The target, an ArsR family transcriptional regulator from the Terrabacteria group: MSSPAPFNEELWFAIAEPSRRKIIEVLLLKGEATASRLADDVPFSRQAVSKHIAVLKRAGLVKERKTGKEVRFRLSPEGLSVAAQELSRAAMLWDERLQKIKHIAETLPQEE

The starting binder, an antibody Fv: VH: EVQLVESGGGLVKPGGSLKLSCTASGFTFSKYKMSWVRQTPEKRLEWVAFIVNDGSAKYYPDTVKGRFTISRDNAENTLYLQMSSLKSEDTAIYYCARIKDSAIDYWGLGTTLTVSS VL: DIQMTQSPSSLSASLGGRVTITCKASQDVDDSLAWYQHKPGKGPRLLIHYADKLQPGIPSRFSGSGSGRDYSFSISNLEPEDVATYYCLQIFEFQSFGAGTKLELK

Folding the sequences together gives this model.
Amino acid sequence: MSSPAPFNEELWFAIAEPSRRKIIEVLLLKGEATASRLADDVPFSRQAVSKHIAVLKRAGLVKERKTGKEVRFRLSPEGLSVAAQELSRAAMLWDERLQKIKHIAETLPQEE
Amino acid sequence: EVQLVESGGGLVKPGGSLKLSCTASGFTFSKYKMSWVRQTPEKRLEWVAFIVNDGSAKYYPDTVKGRFTISRDNAENTLYLQMSSLKSEDTAIYYCARIKDSAIDYWGLGTTLTVSS
Amino acid sequence: DIQMTQSPSSLSASLGGRVTITCKASQDVDDSLAWYQHKPGKGPRLLIHYADKLQPGIPSRFSGSGSGRDYSFSISNLEPEDVATYYCLQIFEFQSFGAGTKLELK
Repeated sequence: MSSPAPFNEELWFAIAEPSRRKIIEVLLLKGEATASRLADDVPFSRQAVSKHIAVLKRAGLVKERKTGKEVRFRLSPEGLSVAAQELSRAAMLWDERLQKIKHIAETLPQEE
Repeated sequence: EVQLVESGGGLVKPGGSLKLSCTASGFTFSKYKMSWVRQTPEKRLEWVAFIVNDGSAKYYPDTVKGRFTISRDNAENTLYLQMSSLKSEDTAIYYCARIKDSAIDYWGLGTTLTVSS
Repeated sequence: DIQMTQSPSSLSASLGGRVTITCKASQDVDDSLAWYQHKPGKGPRLLIHYADKLQPGIPSRFSGSGSGRDYSFSISNLEPEDVATYYCLQIFEFQSFGAGTKLELK
């Protein structure tokens, strides 16, 4: 059942930052990783990685899993799907606007 | 005793190329992220390249992206910086830098690049 | 891209005196800030890491403080060997240096 929620501002804020997108890219490649392991693959401090992970978790893009004393992080398909749906909806609405502009331009009378 | 020794600096004309080397000793080279940092004639320090432990990821500021390539040979304990399309703004002392925790904890003595017609 | 504003650009102080140098970051760097001493013909030397942690072998007359965006570095009981240029570095994300502070003795 579709419910047009307002833009998920937490989700958009989370993915707007280039550093967090880099962490997403590393998680896409590795599937699952600790914060320490992520810090080895980026030009960010462990403190920066931990802060970015916290933002991604709050936005629903990353989930943690405890394995013994380790905490491992992975991407959340549910969170990514929400972002993809919002982008798709924006693209469809923009296309509808362009179709209206084209129609108006094609039907304008030309006197010269 | 950690040592980082740069070499390969010199005088190059604009548009030219040069490769810098940094030989590391006294530590397990492959366990450390490394960077190249330069000091301009105005005494400003700026990073110009960064490489992760195993060399699989490399990063550059926009000022040198597409012109500089950092690489490492962990078997030979050596860090490299290949520079091309050199400009006068690239004139600097280039330092090899070891990254540990929240700092660059060791630097080399530097090697000087001069880009002049 | 995090910008570091370091002040002052130069200092002149007497032996035995105290100086303070500041760095302000354009965003919170969560104590991922270091202080360096640089003398001509040598590589920079790490003095302070994690904003306030003194490196082994560095005299306790060097100190660091601050948090968030605002950081300070002080030298007390100035000695002739302290003549140098001093830099802050954030390493929270990538690397950004302050413009440097040249210290001279009177």

The site centres on the target's V42 to S45 loop, flanked by helices bearing K22, V26, L29, K30, D41, Q47 and K51. Target residues have no prefix, while H: and L: mark the binder's heavy and light chains, each numbered sequentially. All structures and binding effects here are computed, not measured. Each step alters the reference, the best design so far.

## Step 1

Q: What follows from Y to N at position L:50?

A: It is predicted to be harmless but no gain, so the reference stays. Packing against Q47 disappears, as does the L:D30 salt bridge to K51, suggesting that neither is essential.

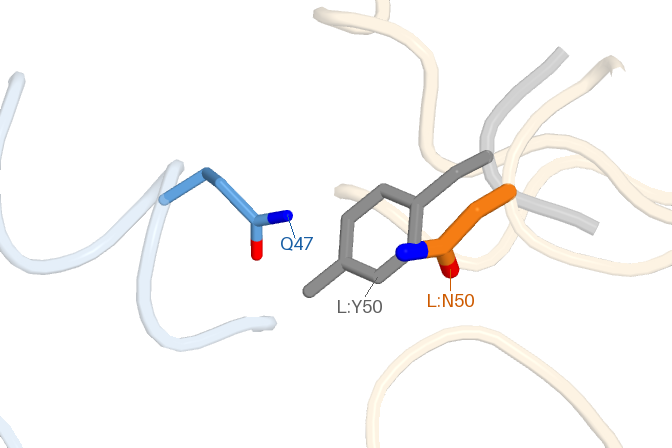
Y to N at position L:50 beside Q47, with the old side chain gray, the new orange and the target blue. In every panel, a dashed line is a polar contact in that particular model; the discussion ignores those that don't recur across predictions.

## Step 2

Q: And F to Y at position L:94?

A: This is predicted to be helpful and enters the reference. Both residues pack against P43 and F44 and share a backbone hydrogen bond with P43. L:D30 trades K51 for Q47, but the contacts leave the gain unexplained.

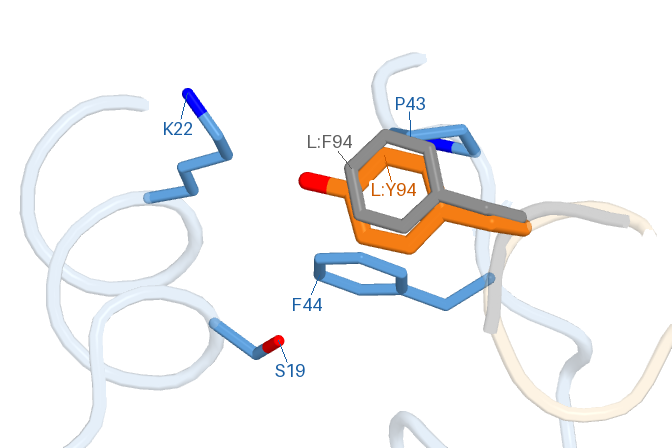
F to Y at position L:94, near P43 and F44.

## Step 3

Q: Suppose Y to N at position L:50 accompanies E to M at position L:93?

A: The pair is predicted to be harmful and is dropped. Methionine packs against S19 and F44 but loses glutamate's hydrogen bonds to S19 and H52. That is the likelier cost, since L:N50, here hydrogen bonded to Q47, is tolerated in step 1.

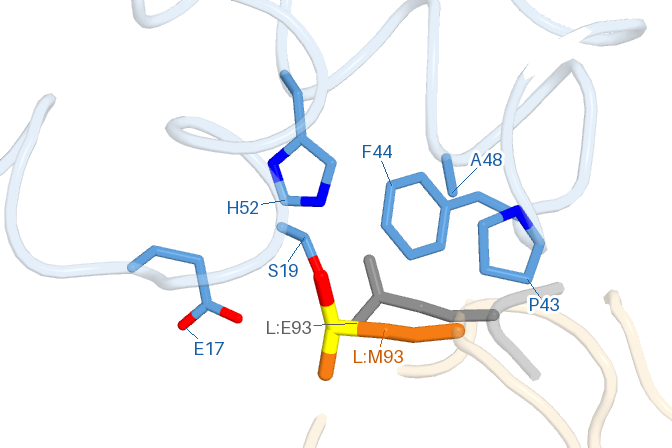
E to M at position L:93, near S19, F44 and H52.

## Step 4

Q: What about F to D at position L:92 with E to F at position L:93?

A: They are predicted to be very harmful and are discarded. The original residues hydrogen bond to S45, S19 and H52. The variant cannot be placed reliably on the target, so its contacts are unknown.

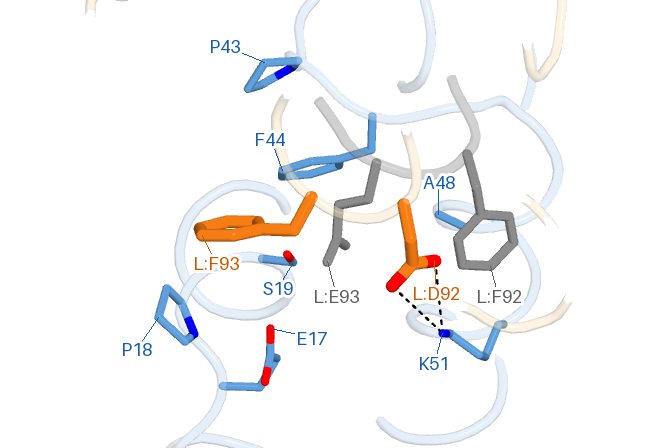
F to D at position L:92 and E to F at position L:93, near S19, F44 and K51.

## Step 5

Q: How do A to F at position H:57 and I to V at position L:91 fare?

A: Predicted to be helpful, both join the reference. Alanine only grazes D41, whereas phenylalanine lies against V26, L29, K30 and D41. L:91 still brushes S45, and L:Y50 gains a hydrogen bond to Q47. Covering nonpolar surface plausibly helps, though neither change is tested alone.

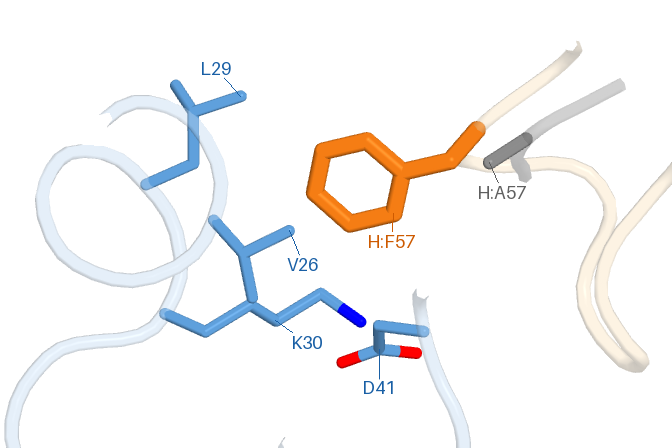
A to F at position H:57, near V26, L29, K30 and D41.

## Step 6

Q: What comes of Y to D at position H:59 with S to Y at position H:102?

A: The combination is predicted to be very harmful, and the reference stands. Aspartate forms a salt bridge with K22 but gives up tyrosine's packing on K22, D41, V42 and P43 and its hydrogen bond to the D41 backbone. H:102, formerly grazing F44 and S45, finds no lasting partner.

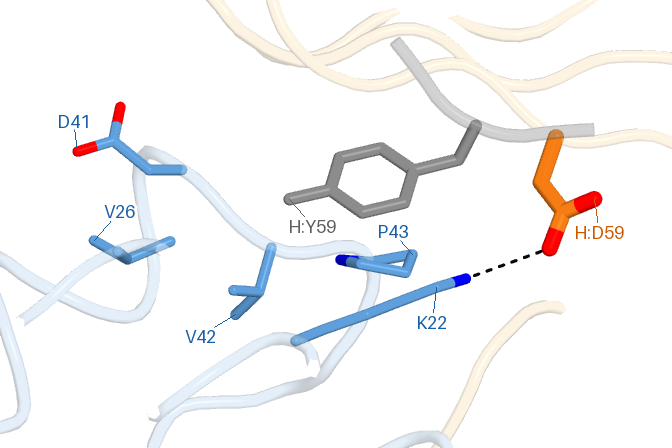
Y to D at position H:59, near K22, D41 and P43.

## Step 7

Q: What does D to N at position L:30 do?

A: It is predicted to be harmless, without earning a place. Both side chains rest against Q47, so the charge appears dispensable.

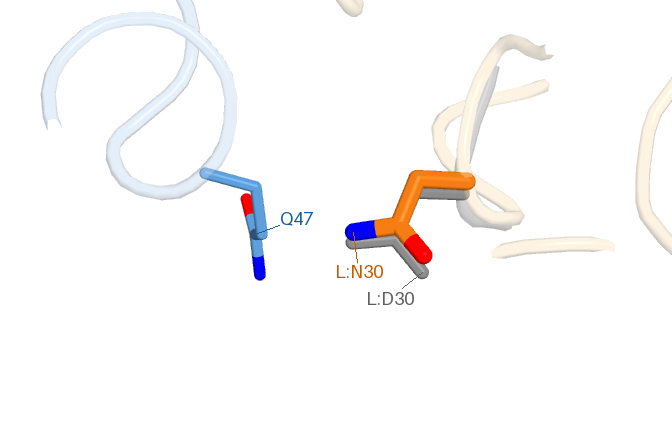
D to N at position L:30, beside Q47.

## Step 8

Q: And S to N at position L:32 with Q to H at position L:95?

A: Together they are predicted to be helpful and are carried forward. L:32 skims S45 and Q47 before and after, and L:95 has no stable target contact either way. The contacts offer no explanation.

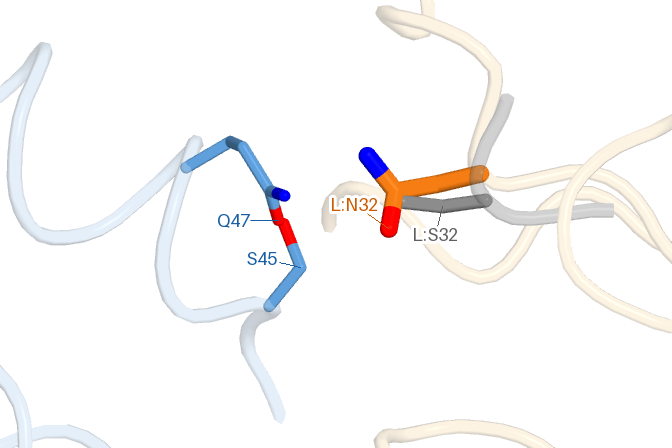
S to N at position L:32, near S45 and Q47.

## Step 9

Q: What follows from N to L at position L:32 with F to V at position L:92?

A: This pair is predicted to be harmful and is set aside. Leucine gains packing on Q47. Valine keeps the backbone hydrogen bonds to S45 but loses the ring's packing on Q47 and A48, a possible cost. H:D54 and H:S56 also release K30.

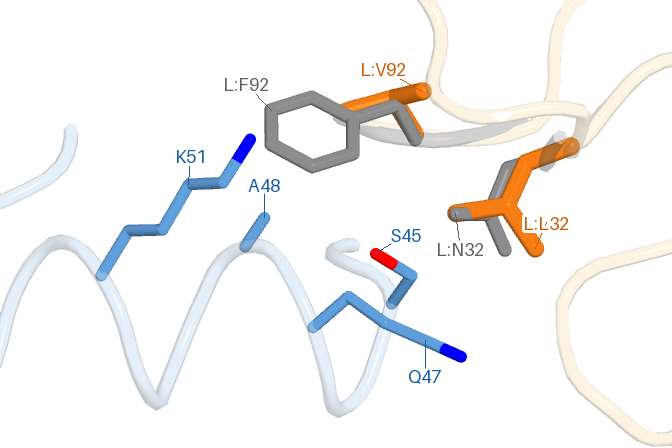
N to L at position L:32 and F to V at position L:92, near S45, Q47 and A48.

## Step 10

Q: How does V to T at position L:91 fare?

A: It is predicted to be harmless but no better, so valine stays. These similarly sized residues only brush S45, which may explain why polarity matters little.

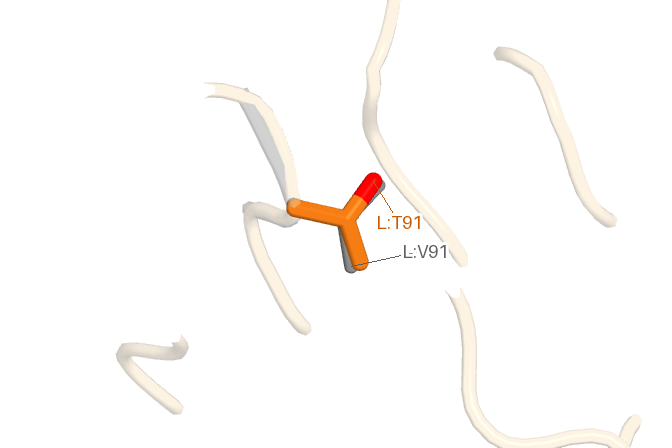
V to T at position L:91, with no target residue close enough to draw.

## Step 11

Q: What about Y to E at position H:59?

A: This change is predicted to be very harmful and is rejected. Glutamate still packs on K22 and P43 and adds a salt bridge to K22, but loses the hold on D41 and V42. Charge pairing apparently cannot replace tyrosine's broad ring and its hydrogen bond.

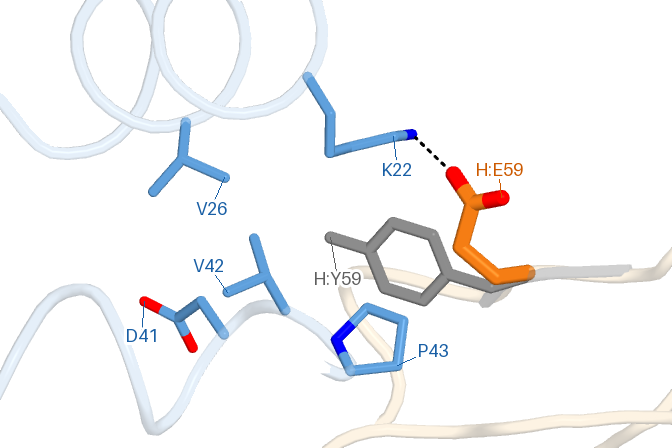
Y to E at position H:59, near K22, D41, V42 and P43.

## Step 12

Q: And F to M at position H:50?

A: Predicted to be harmless, it leaves the reference as it is. Methionine packs against P43 as phenylalanine does, suggesting that this contact needs no aromatic ring.

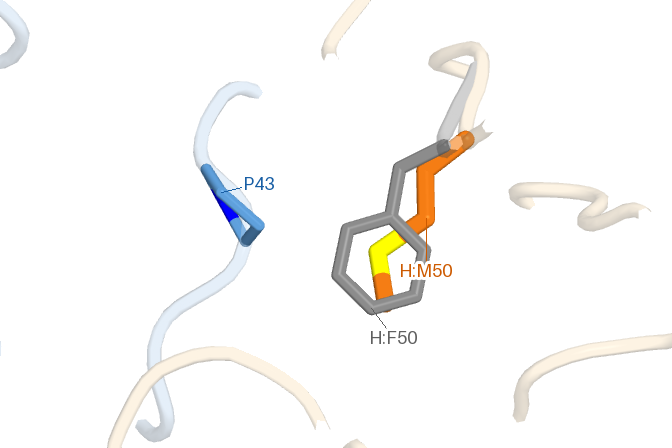
F to M at position H:50, beside P43.

## Step 13

Q: Suppose K to F at position H:33 accompanies V to E at position H:52?

A: The result is predicted to be very harmful, and neither is kept. Phenylalanine packs along D40 to P43 but cannot donate lysine's hydrogen bonds to the A39 and V42 backbone. Glutamate pairs with K30 yet puts negative charge beside D41, where valine packed, and H:D54 and H:S56 lose K30. Either change could be responsible.

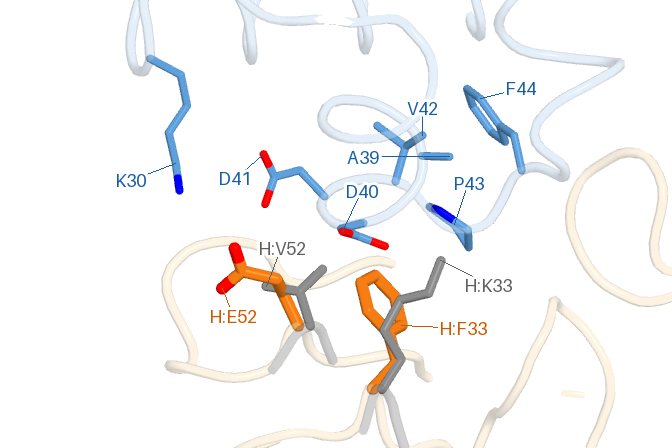
K to F at position H:33 and V to E at position H:52, near K30, A39, D41 and V42.

## Step 14

Q: What comes of F to Y at position H:50 with Y to N at position L:50?

A: They are predicted to be harmless, with no gain to keep. H:50 still packs on P43. The hydrogen bonds from L:50 to Q47 and from H:S56 to K30 vanish, seemingly at little cost.

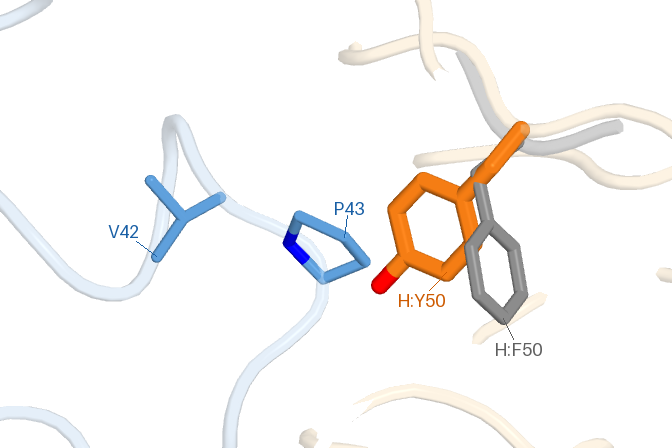
F to Y at position H:50, near V42 and P43.

## Step 15

Q: How do F to T at position H:57 and Y to W at position L:94 fare?

A: The pair is predicted to be harmful and is dropped. Tryptophan preserves the contacts with P43 and F44, while threonine leaves V26, L29 and K30 and merely grazes D41. As in step 5, the H:57 ring seems to matter, though its effect is not isolated.

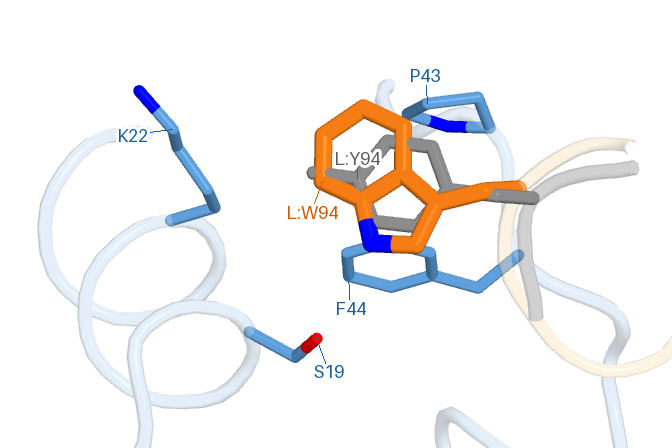
Y to W at position L:94, near P43 and F44.

## Step 16

Q: What about F to D at position L:92 with Y to D at position L:94?

A: These are predicted to be harmful, so the reference holds. L:D92 forms a salt bridge with K51, and L:D94 with K22. That probably fails to repay the lost packing on P43, F44, Q47 and A48, the backbone bond to P43, and the polar contacts with K30.

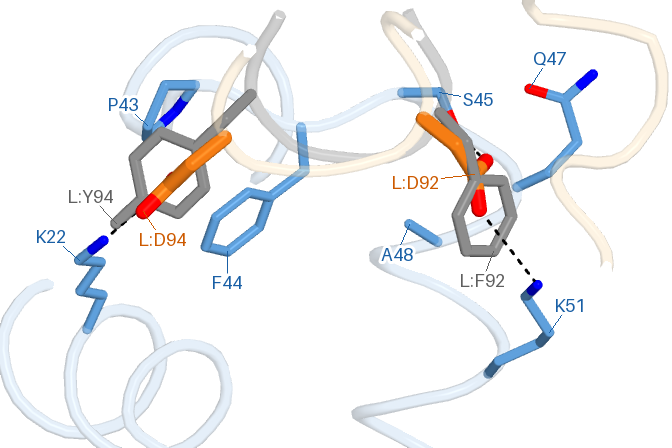
F to D at position L:92 and Y to D at position L:94, near K22, P43, S45 and K51.

## What the target wants

The best design comes from step 8 and is predicted to be far better than the start. It carries H:F57, L:N32, L:V91, L:Y94 and L:H95: VH: EVQLVESGGGLVKPGGSLKLSCTASGFTFSKYKMSWVRQTPEKRLEWVAFIVNDGSFKYYPDTVKGRFTISRDNAENTLYLQMSSLKSEDTAIYYCARIKDSAIDYWGLGTTLTVSS VL: DIQMTQSPSSLSASLGGRVTITCKASQDVDDNLAWYQHKPGKGPRLLIHYADKLQPGIPSRFSGSGSGRDYSFSISNLEPEDVATYYCLQVFEYHSFGAGTKLELK

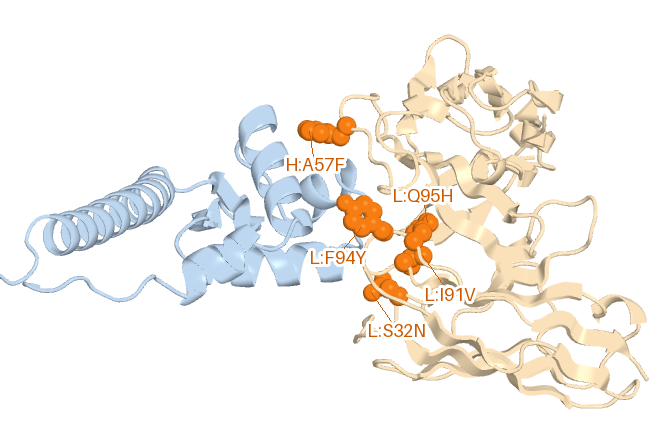
The final complex, with the target pale blue, the binder pale orange and changed side chains as orange spheres.

The predictions favor aromatic side chains around the target loop, namely H:Y59, L:F92 and L:Y94, with the latter two bonding backbone to backbone with S45 and P43. They also favor designs with phenylalanine at H:57 over V26 and L29, lysine at H:33 for the A39 and V42 backbone, and glutamate at L:93 for S19 and H52. Much of this evidence comes from paired changes, including the unexplained benefit of L:N32 with L:H95.

H:50, L:30, L:50 and L:91 appear more tolerant. The predictions argue against trading interface rings for acidic residues, even where a target lysine offers a salt bridge, and more tentatively against placing negative charge beside D41.